Student: An exposed tyrosine on a strand marks this site on the target, a glyoxalase from Kurthia. Its partner is a 75-residue minibinder.

Target: MQLAQLMLYVENQKEIRDFWVKHFDFVVKNEVMNGDMYMIELSPHANAETTIILHNREQIMKMSPEIDMTTPSLLFATSDLEKLHARLVAANVTVGEIVDMPGYRVFNFADPENHYFAVKQA

Starting binder: SERKAYIQVIKEEKAEEIVEKYRKKQPDSFEEIDPDDPKYGQENVRIFRFLDDDGIEQYVAIDKKGFALLAIYLN

Co-folded model of the target and the binder:
């Protein structure tokens, strides 16, 4: 059994797609229009088993208002945390400080819609 | 042996609630890491360590921009 897909519900799917592609080198696996529903499938890299699906928040609210569209707490990992942090700072991404805790180095960041995520040193 | 932790993104106000709760409830284990601590001291980050009600070690970090983390350490 593998985790296949995560759902994120965003206001501007193209802006959020561009954020992940530009700053984290994510790849766009698929963009699909199914009726009125537009979905973007993002992957951390070409061979990743888990993908992130960007849904339109307003479309989902209209279709299925009972769906929990809150952002889950996600922790990413990167091979060079300090390099990524410096890249994000230089690009004016909203980022927290690098935090050192026993066995971990981590920082938070926000996307353009103020959804918050963390990334650790692998 | 390396210690494993589960790390969560939390809101600043929730982090402050957790810190104040355990400052009062667990005074013997509660500490704020000195910003000059040679290993974990950080100028722009407040780091709190405590044991929860079950004796599980936790860290809360709150930076000057209001970003906050919770780390729950496994025994």
């Amino acid at each position: 059994m593998q985790l296949a897909q995560l759902m994120l519900y965003v206001e501007n799917q193209k802006e959020i797609r561009d954020f992940w592609v530009k700053h984290f080198d994510f790849v766009v696996k698929n963009e699909v229009m199914n009726g009125d529903m537009y979905m973007i499938e993002l992957s951390p890299h070409a061979n990743a088993e888990t993908t992130i699906i960007l849904h339109n928040r307003e479309q989902i609210m209209k279709m299925s208002p009972e769906i929990d569209m809150t952002t889950p707490s996600l922790l990413f990992a990167t091979s060079d945390l300090e390099k990524l942090h410096a890249r994000l700072v230089a690009a004016n991404v909203t980022v927290g400080e690098i935090v050192d805790m026993p066995g971990y180095r981590v920082f938070n960041f926000a996307d353009p819609e103020n959804h918050y995520f963390a990334v650790k040193q692998a | 042996s390396e210690r494993k932790a589960y790390i969560q993104v939390i809101k600043e106000e929730k982090a402050e609630e957790i810190v104040e709760k355990y400052r009062k409830k667990q005074p013997d284990s509660f500490e704020e890491i000195d910003p000059d601590d040679p290993k974990y001291g950080q100028e722009n980050v407040r780091i709190f360590r405590f044991l929860d009600d079950d004796g599980i070690e936790q860290y809360v970090a709150i930076d000057k921009k209001g970003f906050a983390l919770l780390a729950i350490y496994l025994n």

How do they meet?

Tutor: That tyrosine, target Tyr104, lies against the binder's first strand, while binder loops and strands cover the target's stretch from Glu97 to Pro102. Residues numbered above 75 are the target's, and the rest are the binder's unless I say otherwise. All structures and outcomes here are computed, with no laboratory measurement behind them. Each mutant is compared with the best design so far, the template.

Student: What do the loop substitutions Q42S and K65N do? Gln42 touches Val99 and Asp100 and hydrogen-bonds to the Asp100 backbone, while Lys65 bonds to the Val95 backbone.

Tutor: Predicted affinity is about the same, so the template stays. Ser42 has no lasting contact and Asn65 only grazes Glu97, suggesting that those bonds contribute little here.

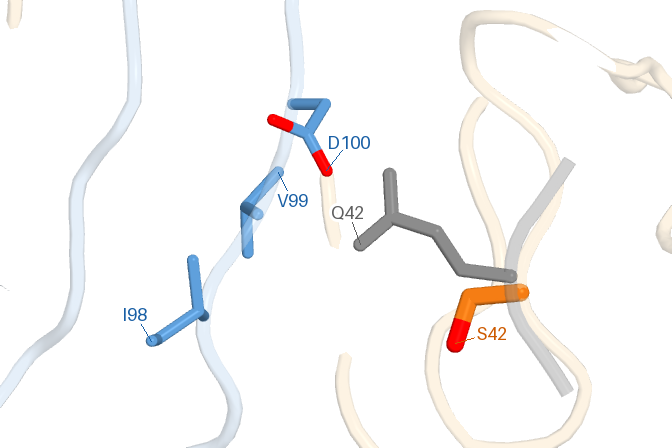
Q42S beside target Ile98, Val99 and Asp100, with the old side chain gray, the new one orange and the target's residues blue. Here and below, any dashes link polar atoms that lie close in one sampled model; only those that persist from model to model count as bonds in the text.

Student: And Q42N, N44Q and Y59W? Gln42 contacts Val99 and Asp100, loop residue Asn44 meets Glu97, and Tyr59 on the third strand rests against Pro102.

Tutor: This mutant is predicted to bind better and becomes the template. Asn42 hydrogen-bonds to the Ile98 backbone, Gln44 stays against Glu97, and Trp59 covers both Met101 and Pro102. A broader ring plausibly suits that nonpolar patch, though no substitution can be credited alone.

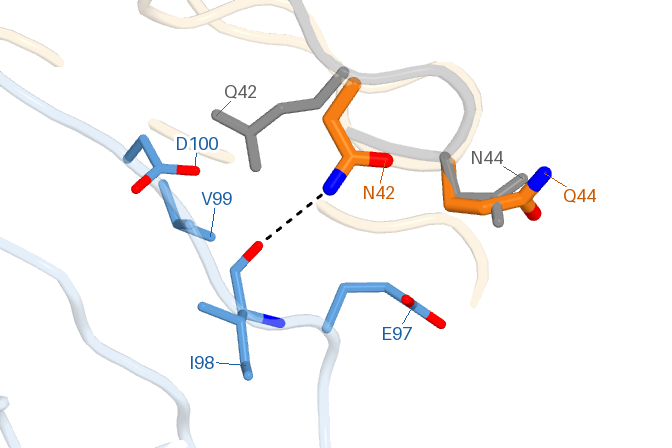
Q42N and N44Q near target Glu97, Ile98, Val99 and Asp100.

Student: What about A5P with A68Y? Ala5, on the first strand, touches Tyr104 and bonds to it through the backbone. Ala68, on the fourth, has a backbone bond to Asn108.

Tutor: The pair comes out far behind in the prediction. Tyr68 keeps its bond, but Pro5 only touches Tyr104, and Asp63, Leu69 and Ala71 lose packing contacts. Proline lacks an amide hydrogen and may disrupt strand pairing, although the bulk of Tyr68 could also matter.

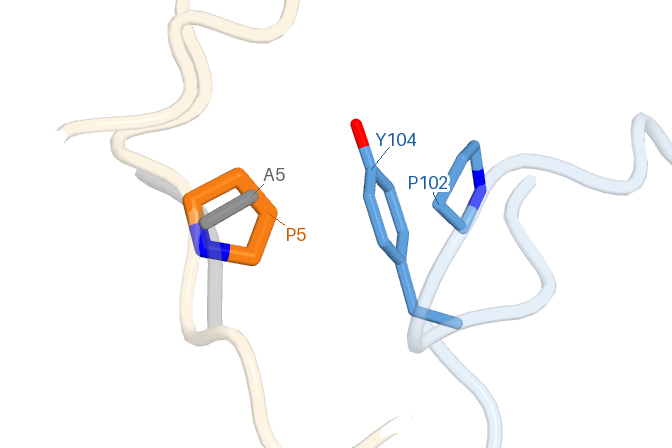
A5P beside target Pro102 and Tyr104.

Student: Loop residue Lys39 just brushes Asp100. What happens with K39E?

Tutor: The prediction hardly moves, and the template keeps lysine. Glu39 is equally peripheral, probably too loosely placed for its charge to count.

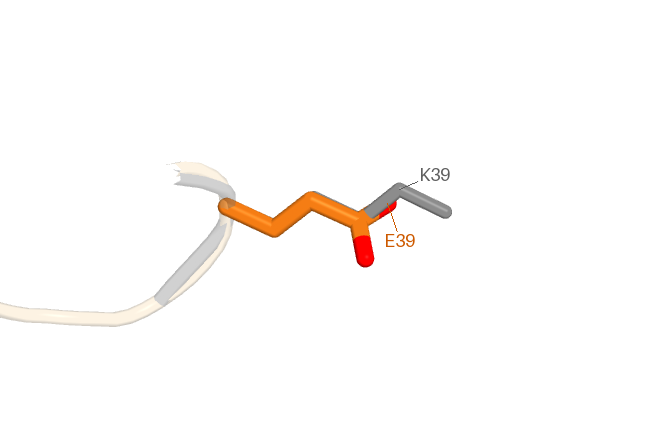
K39E, with no target residue close enough to draw.

Student: How does F67R fare? Phe67, in a loop, lies against Thr94, Val95, Gly96, Asn108, Phe109 and Tyr116.

Tutor: It is expected to enhance affinity and is carried forward. Arg67 retains Tyr116 and makes a backbone bond to Asn108, while Ala68 loses its own. Val9 gains contact with Asn108, and Asp63 with Gly96, but the bonds from Val9 to target Ser73 and from Lys65 to Val95 disappear. Arginine may suit a partly exposed spot, its stem against the ring and its charge in water.

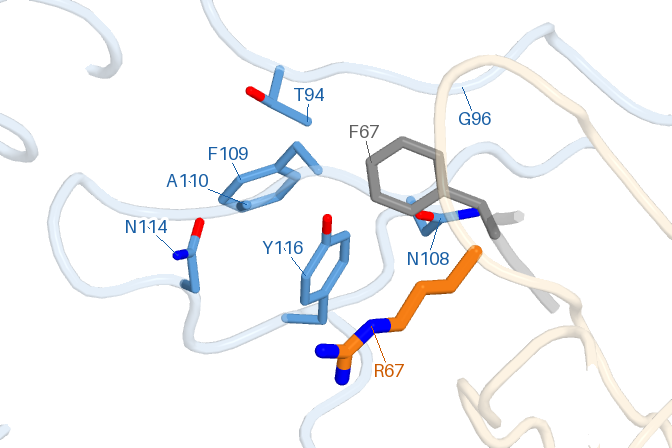
F67R among target residues including Gly96, Asn108 and Tyr116.

Student: What of Q8L with N42Q? Gln8, on the first strand, skims target Ser73, and Asn42 bonds to the Ile98 backbone.

Tutor: That mutant is predicted to bind worse. Both new residues keep those contacts, while Val9 regains its bond to target Ser73 and leaves Tyr116. The lost nonpolar contact may be the cost, but neither substitution is isolated.

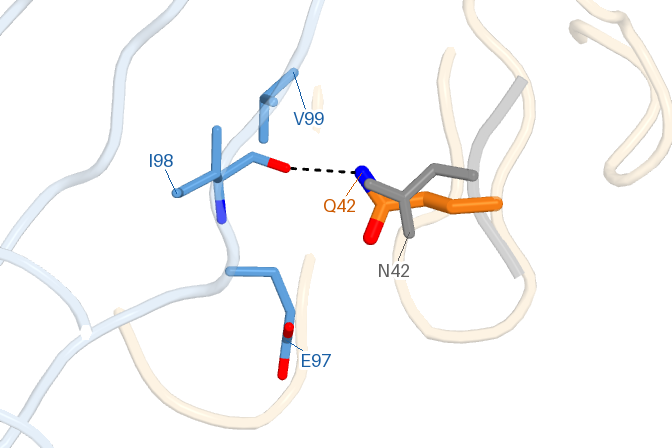
N42Q near target Glu97, Ile98 and Val99.

Student: Suppose A5P comes with Y40F and N42S? Ala5 pairs with Tyr104, loop residue Tyr40 spans Asp100 to Pro102, and Asn42 holds Ile98.

Tutor: Together they are expected to reduce affinity sharply. Phe40 preserves the ring's contacts, Ser42 lets go, and Pro5 again lacks the backbone bond. Proline is the likeliest suspect, since both mutants containing it fall far behind.

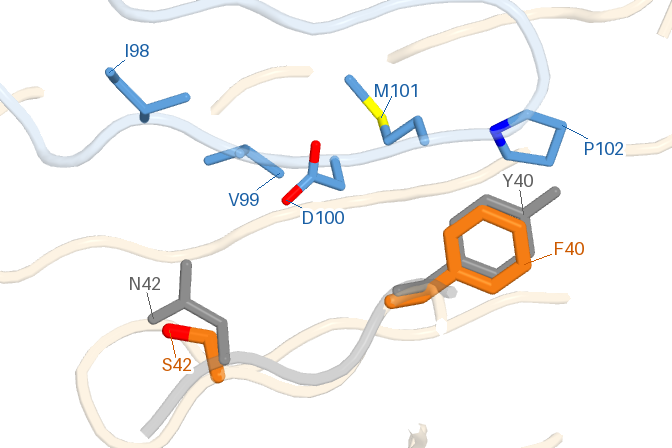
Y40F and N42S along target Ile98 to Pro102.

Student: And A5L with I47V? Ala5 sits against Tyr104, while Ile47, on the second strand, scarcely reaches Val99 and Asp100.

Tutor: In the prediction, this comes out far behind. Leu5 keeps the backbone bond, but Ile7 loses Tyr104, Tyr73 picks it up, and Val47 has no stable contact. Position 5 may need a small side chain as well as an ordinary backbone, though Val47 could also loosen the binder's fold.

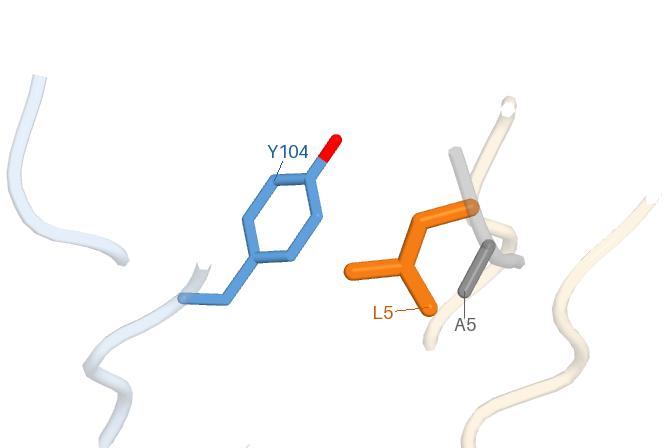
A5L beside target Tyr104.

Student: What does D54N do, at a loop position with no persistent target contact?

Tutor: Expected affinity is essentially unchanged, and the template stands. Asn54 also stays clear of the target, so this charge seems unimportant.

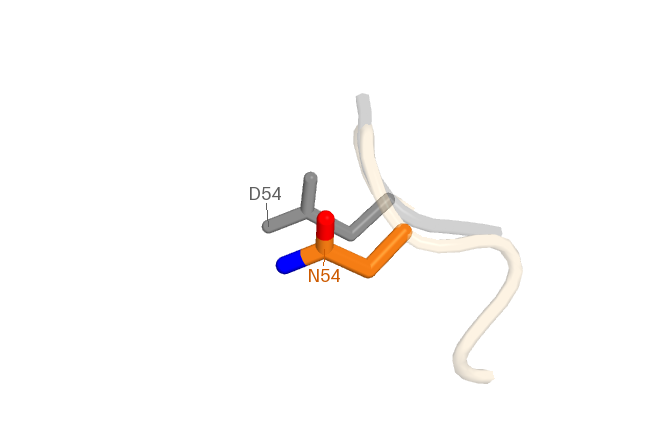
D54N, with no target residue within drawing range.

Student: And K39A, removing the lysine that grazes Asp100?

Tutor: It comes out level in the prediction and is not kept. Ala39 still only brushes Asp100. Positive, negative and neutral side chains all appear acceptable here.

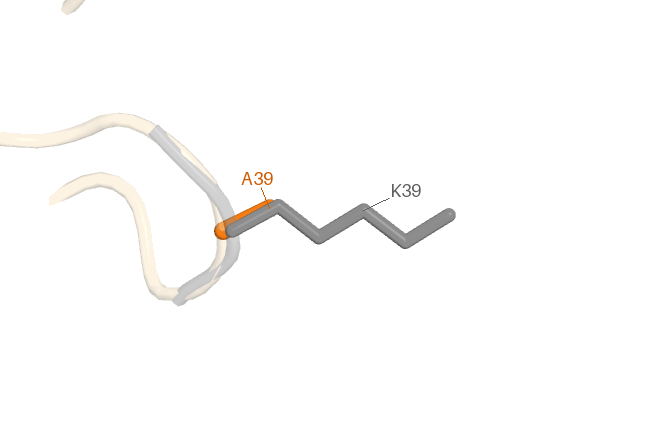
K39A, with no target residue near enough to show.

Student: What about K4H and Y73F? Loop residue Lys4 skims Tyr104. Tyr73, on the fourth strand, touches Pro102 and hydrogen-bonds to its backbone.

Tutor: These are expected to reduce affinity. His4 remains marginal, Phe73 touches Pro102 and Tyr104 without the bond, and Ile7 gains Val106. The added packing may not repay the missing hydroxyl, although His4 could share the blame.

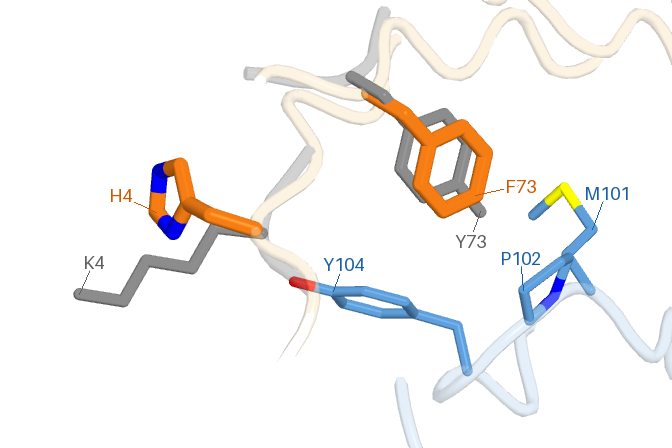
Y73F and K4H near target Met101, Pro102 and Tyr104.

Student: What if Y73F accompanies R67L? Tyr73 bonds to Pro102, while Arg67 touches Tyr116 and has its backbone bond to Asn108.

Tutor: The mutant is predicted to bind much worse. Both bonds vanish, though Leu67 contacts Gly96, Asn108 and Tyr116, and Phe73 keeps Pro102. Ile7 trades target Leu75 for Val106, Asp63 leaves Gly96, and Val9 and Lys65 recover their original bonds. Nonpolar contact alone seems a poor replacement at these two positions.

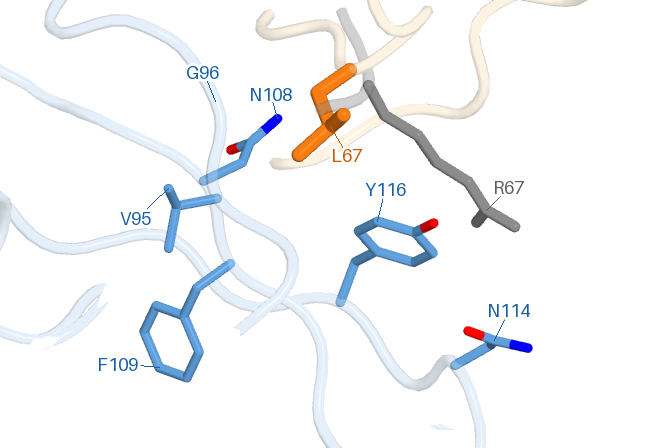
R67L among target residues including Gly96, Asn108 and Tyr116.

Student: How about K65E with L69N? In the template, Lys65 forms a salt bridge with Glu97, and Leu69 on the fourth strand meets Val99 and Val106.

Tutor: They come out far behind in the prediction. Glu65 loses contact, Asn69 hydrogen-bonds to Asn108 instead of covering the valines, and Asp63 loses its bond to Glu97 amid other shifts. Charge repulsion and a polar group on a greasy patch are both plausible causes.

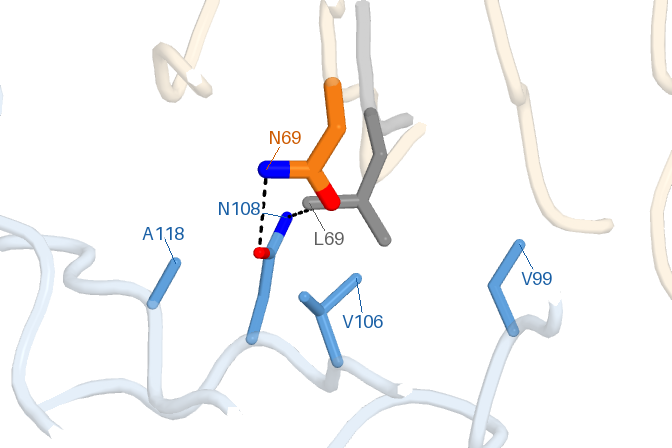
L69N near target Val99, Val106, Asn108 and Ala118.

Student: What do Y6E and E43K do? Neither Tyr6, on the first strand, nor Glu43, in a loop, keeps any contact with the target.

Tutor: They are expected to enhance affinity greatly, and this mutant becomes the template. Neither new residue engages the target, though Arg3 now reaches Pro102. The contacts don't explain so large a gain; an effect on the binder's own fold is possible.

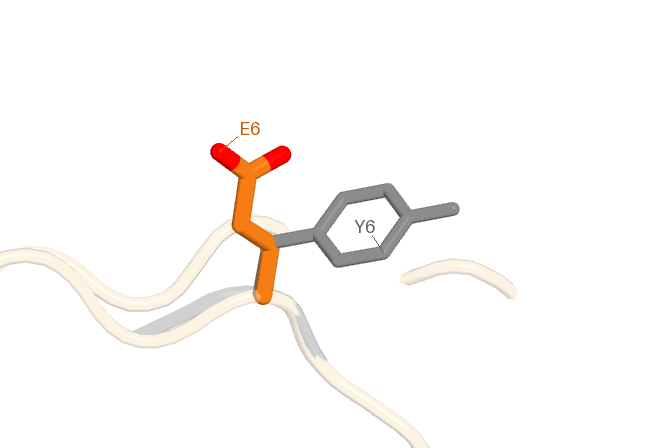
Y6E, with no target residue close enough to appear.

Student: And R3K with W59Y? Loop residue Arg3 touches Pro102, and Trp59 covers Met101 and Pro102.

Tutor: This one is predicted to bind far worse. Lys3 merely grazes Pro102 and Tyr104, while Tyr59 keeps both partners with a smaller ring. Thinner coverage around Pro102 may be responsible, through either substitution or both.

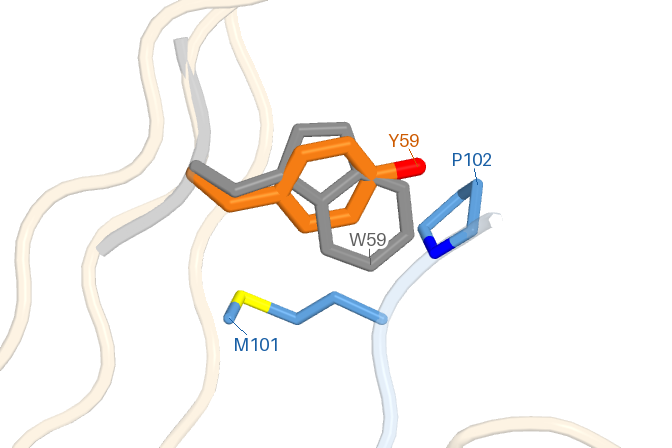
W59Y beside target Met101 and Pro102.

Student: What about the loop substitutions S1Q, K4V and V45E? Ser1 touches Gly103 and bonds to its backbone, Lys4 skims Tyr104, and Val45 lies against Glu97 and Val99.

Tutor: A large reduction in affinity is expected. Gln1 loses Gly103, Val4 stays marginal, and Glu45 keeps the same neighbours. An acid between a glutamate and a valine is probably unfavorable, though the lost Ser1 bond may contribute.

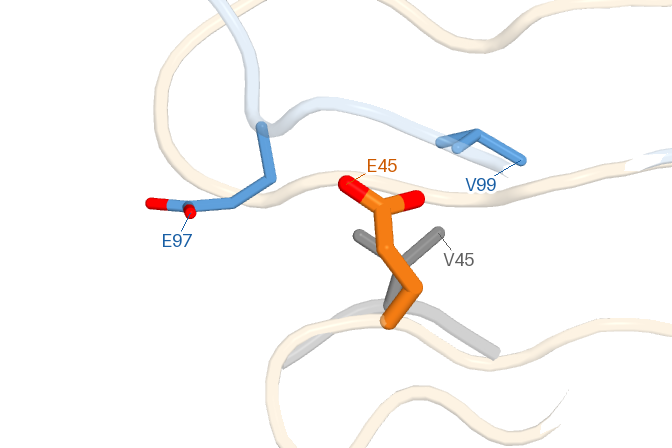
V45E beside target Glu97 and Val99.

Student: Which design is best overall?

Tutor: The template carrying Y6E, Q42N, E43K, N44Q, Y59W and F67R. It is predicted to bind far better than the start, with a confidently modelled interface.

Final binder: SERKAEIQVIKEEKAEEIVEKYRKKQPDSFEEIDPDDPKYGNKQVRIFRFLDDDGIEQWVAIDKKGRALLAIYLN

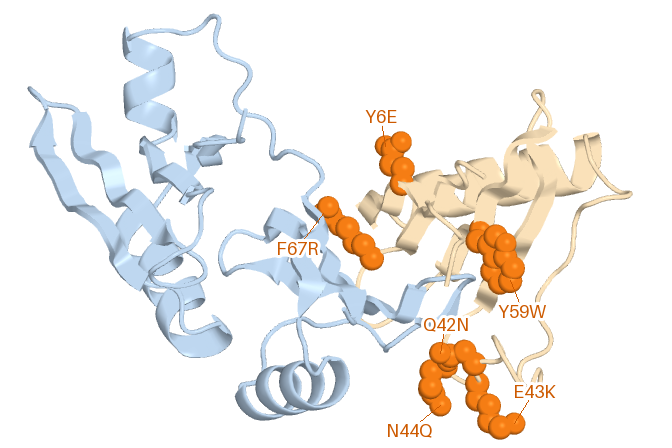
The final complex, with the target pale blue, the binder pale orange and side chains that differ from the start as orange spheres.

Student: So what does this target want from a binder?

Tutor: The predictions favor a first strand with small Ala5 paired to Tyr104, nonpolar Ile7 beside that ring, and Val9 against Tyr116. Around Met101 and Pro102 they favor the aromatic Tyr40, Trp59 and Tyr73, the last with its hydroxyl, supported by Arg3 and by Ser1 at Gly103. Val99 appears to want hydrophobic partners such as Val45 and Leu69. Polar residues suit the rest: Asn42 at the Ile98 backbone, Asp63 and positive Lys65 at Glu97, and Arg67 by Asn108 and Tyr116. Glu6 and Lys43 are favored together for unclear reasons, while positions 39 and 54 look tolerant.

The predictions argue against proline or bulk at position 5, acids facing Glu97, polar groups on the valine patch, and reduced coverage of Pro102. Most of these lessons are inferred from combined substitutions; only Arg67 shows a predicted gain on its own.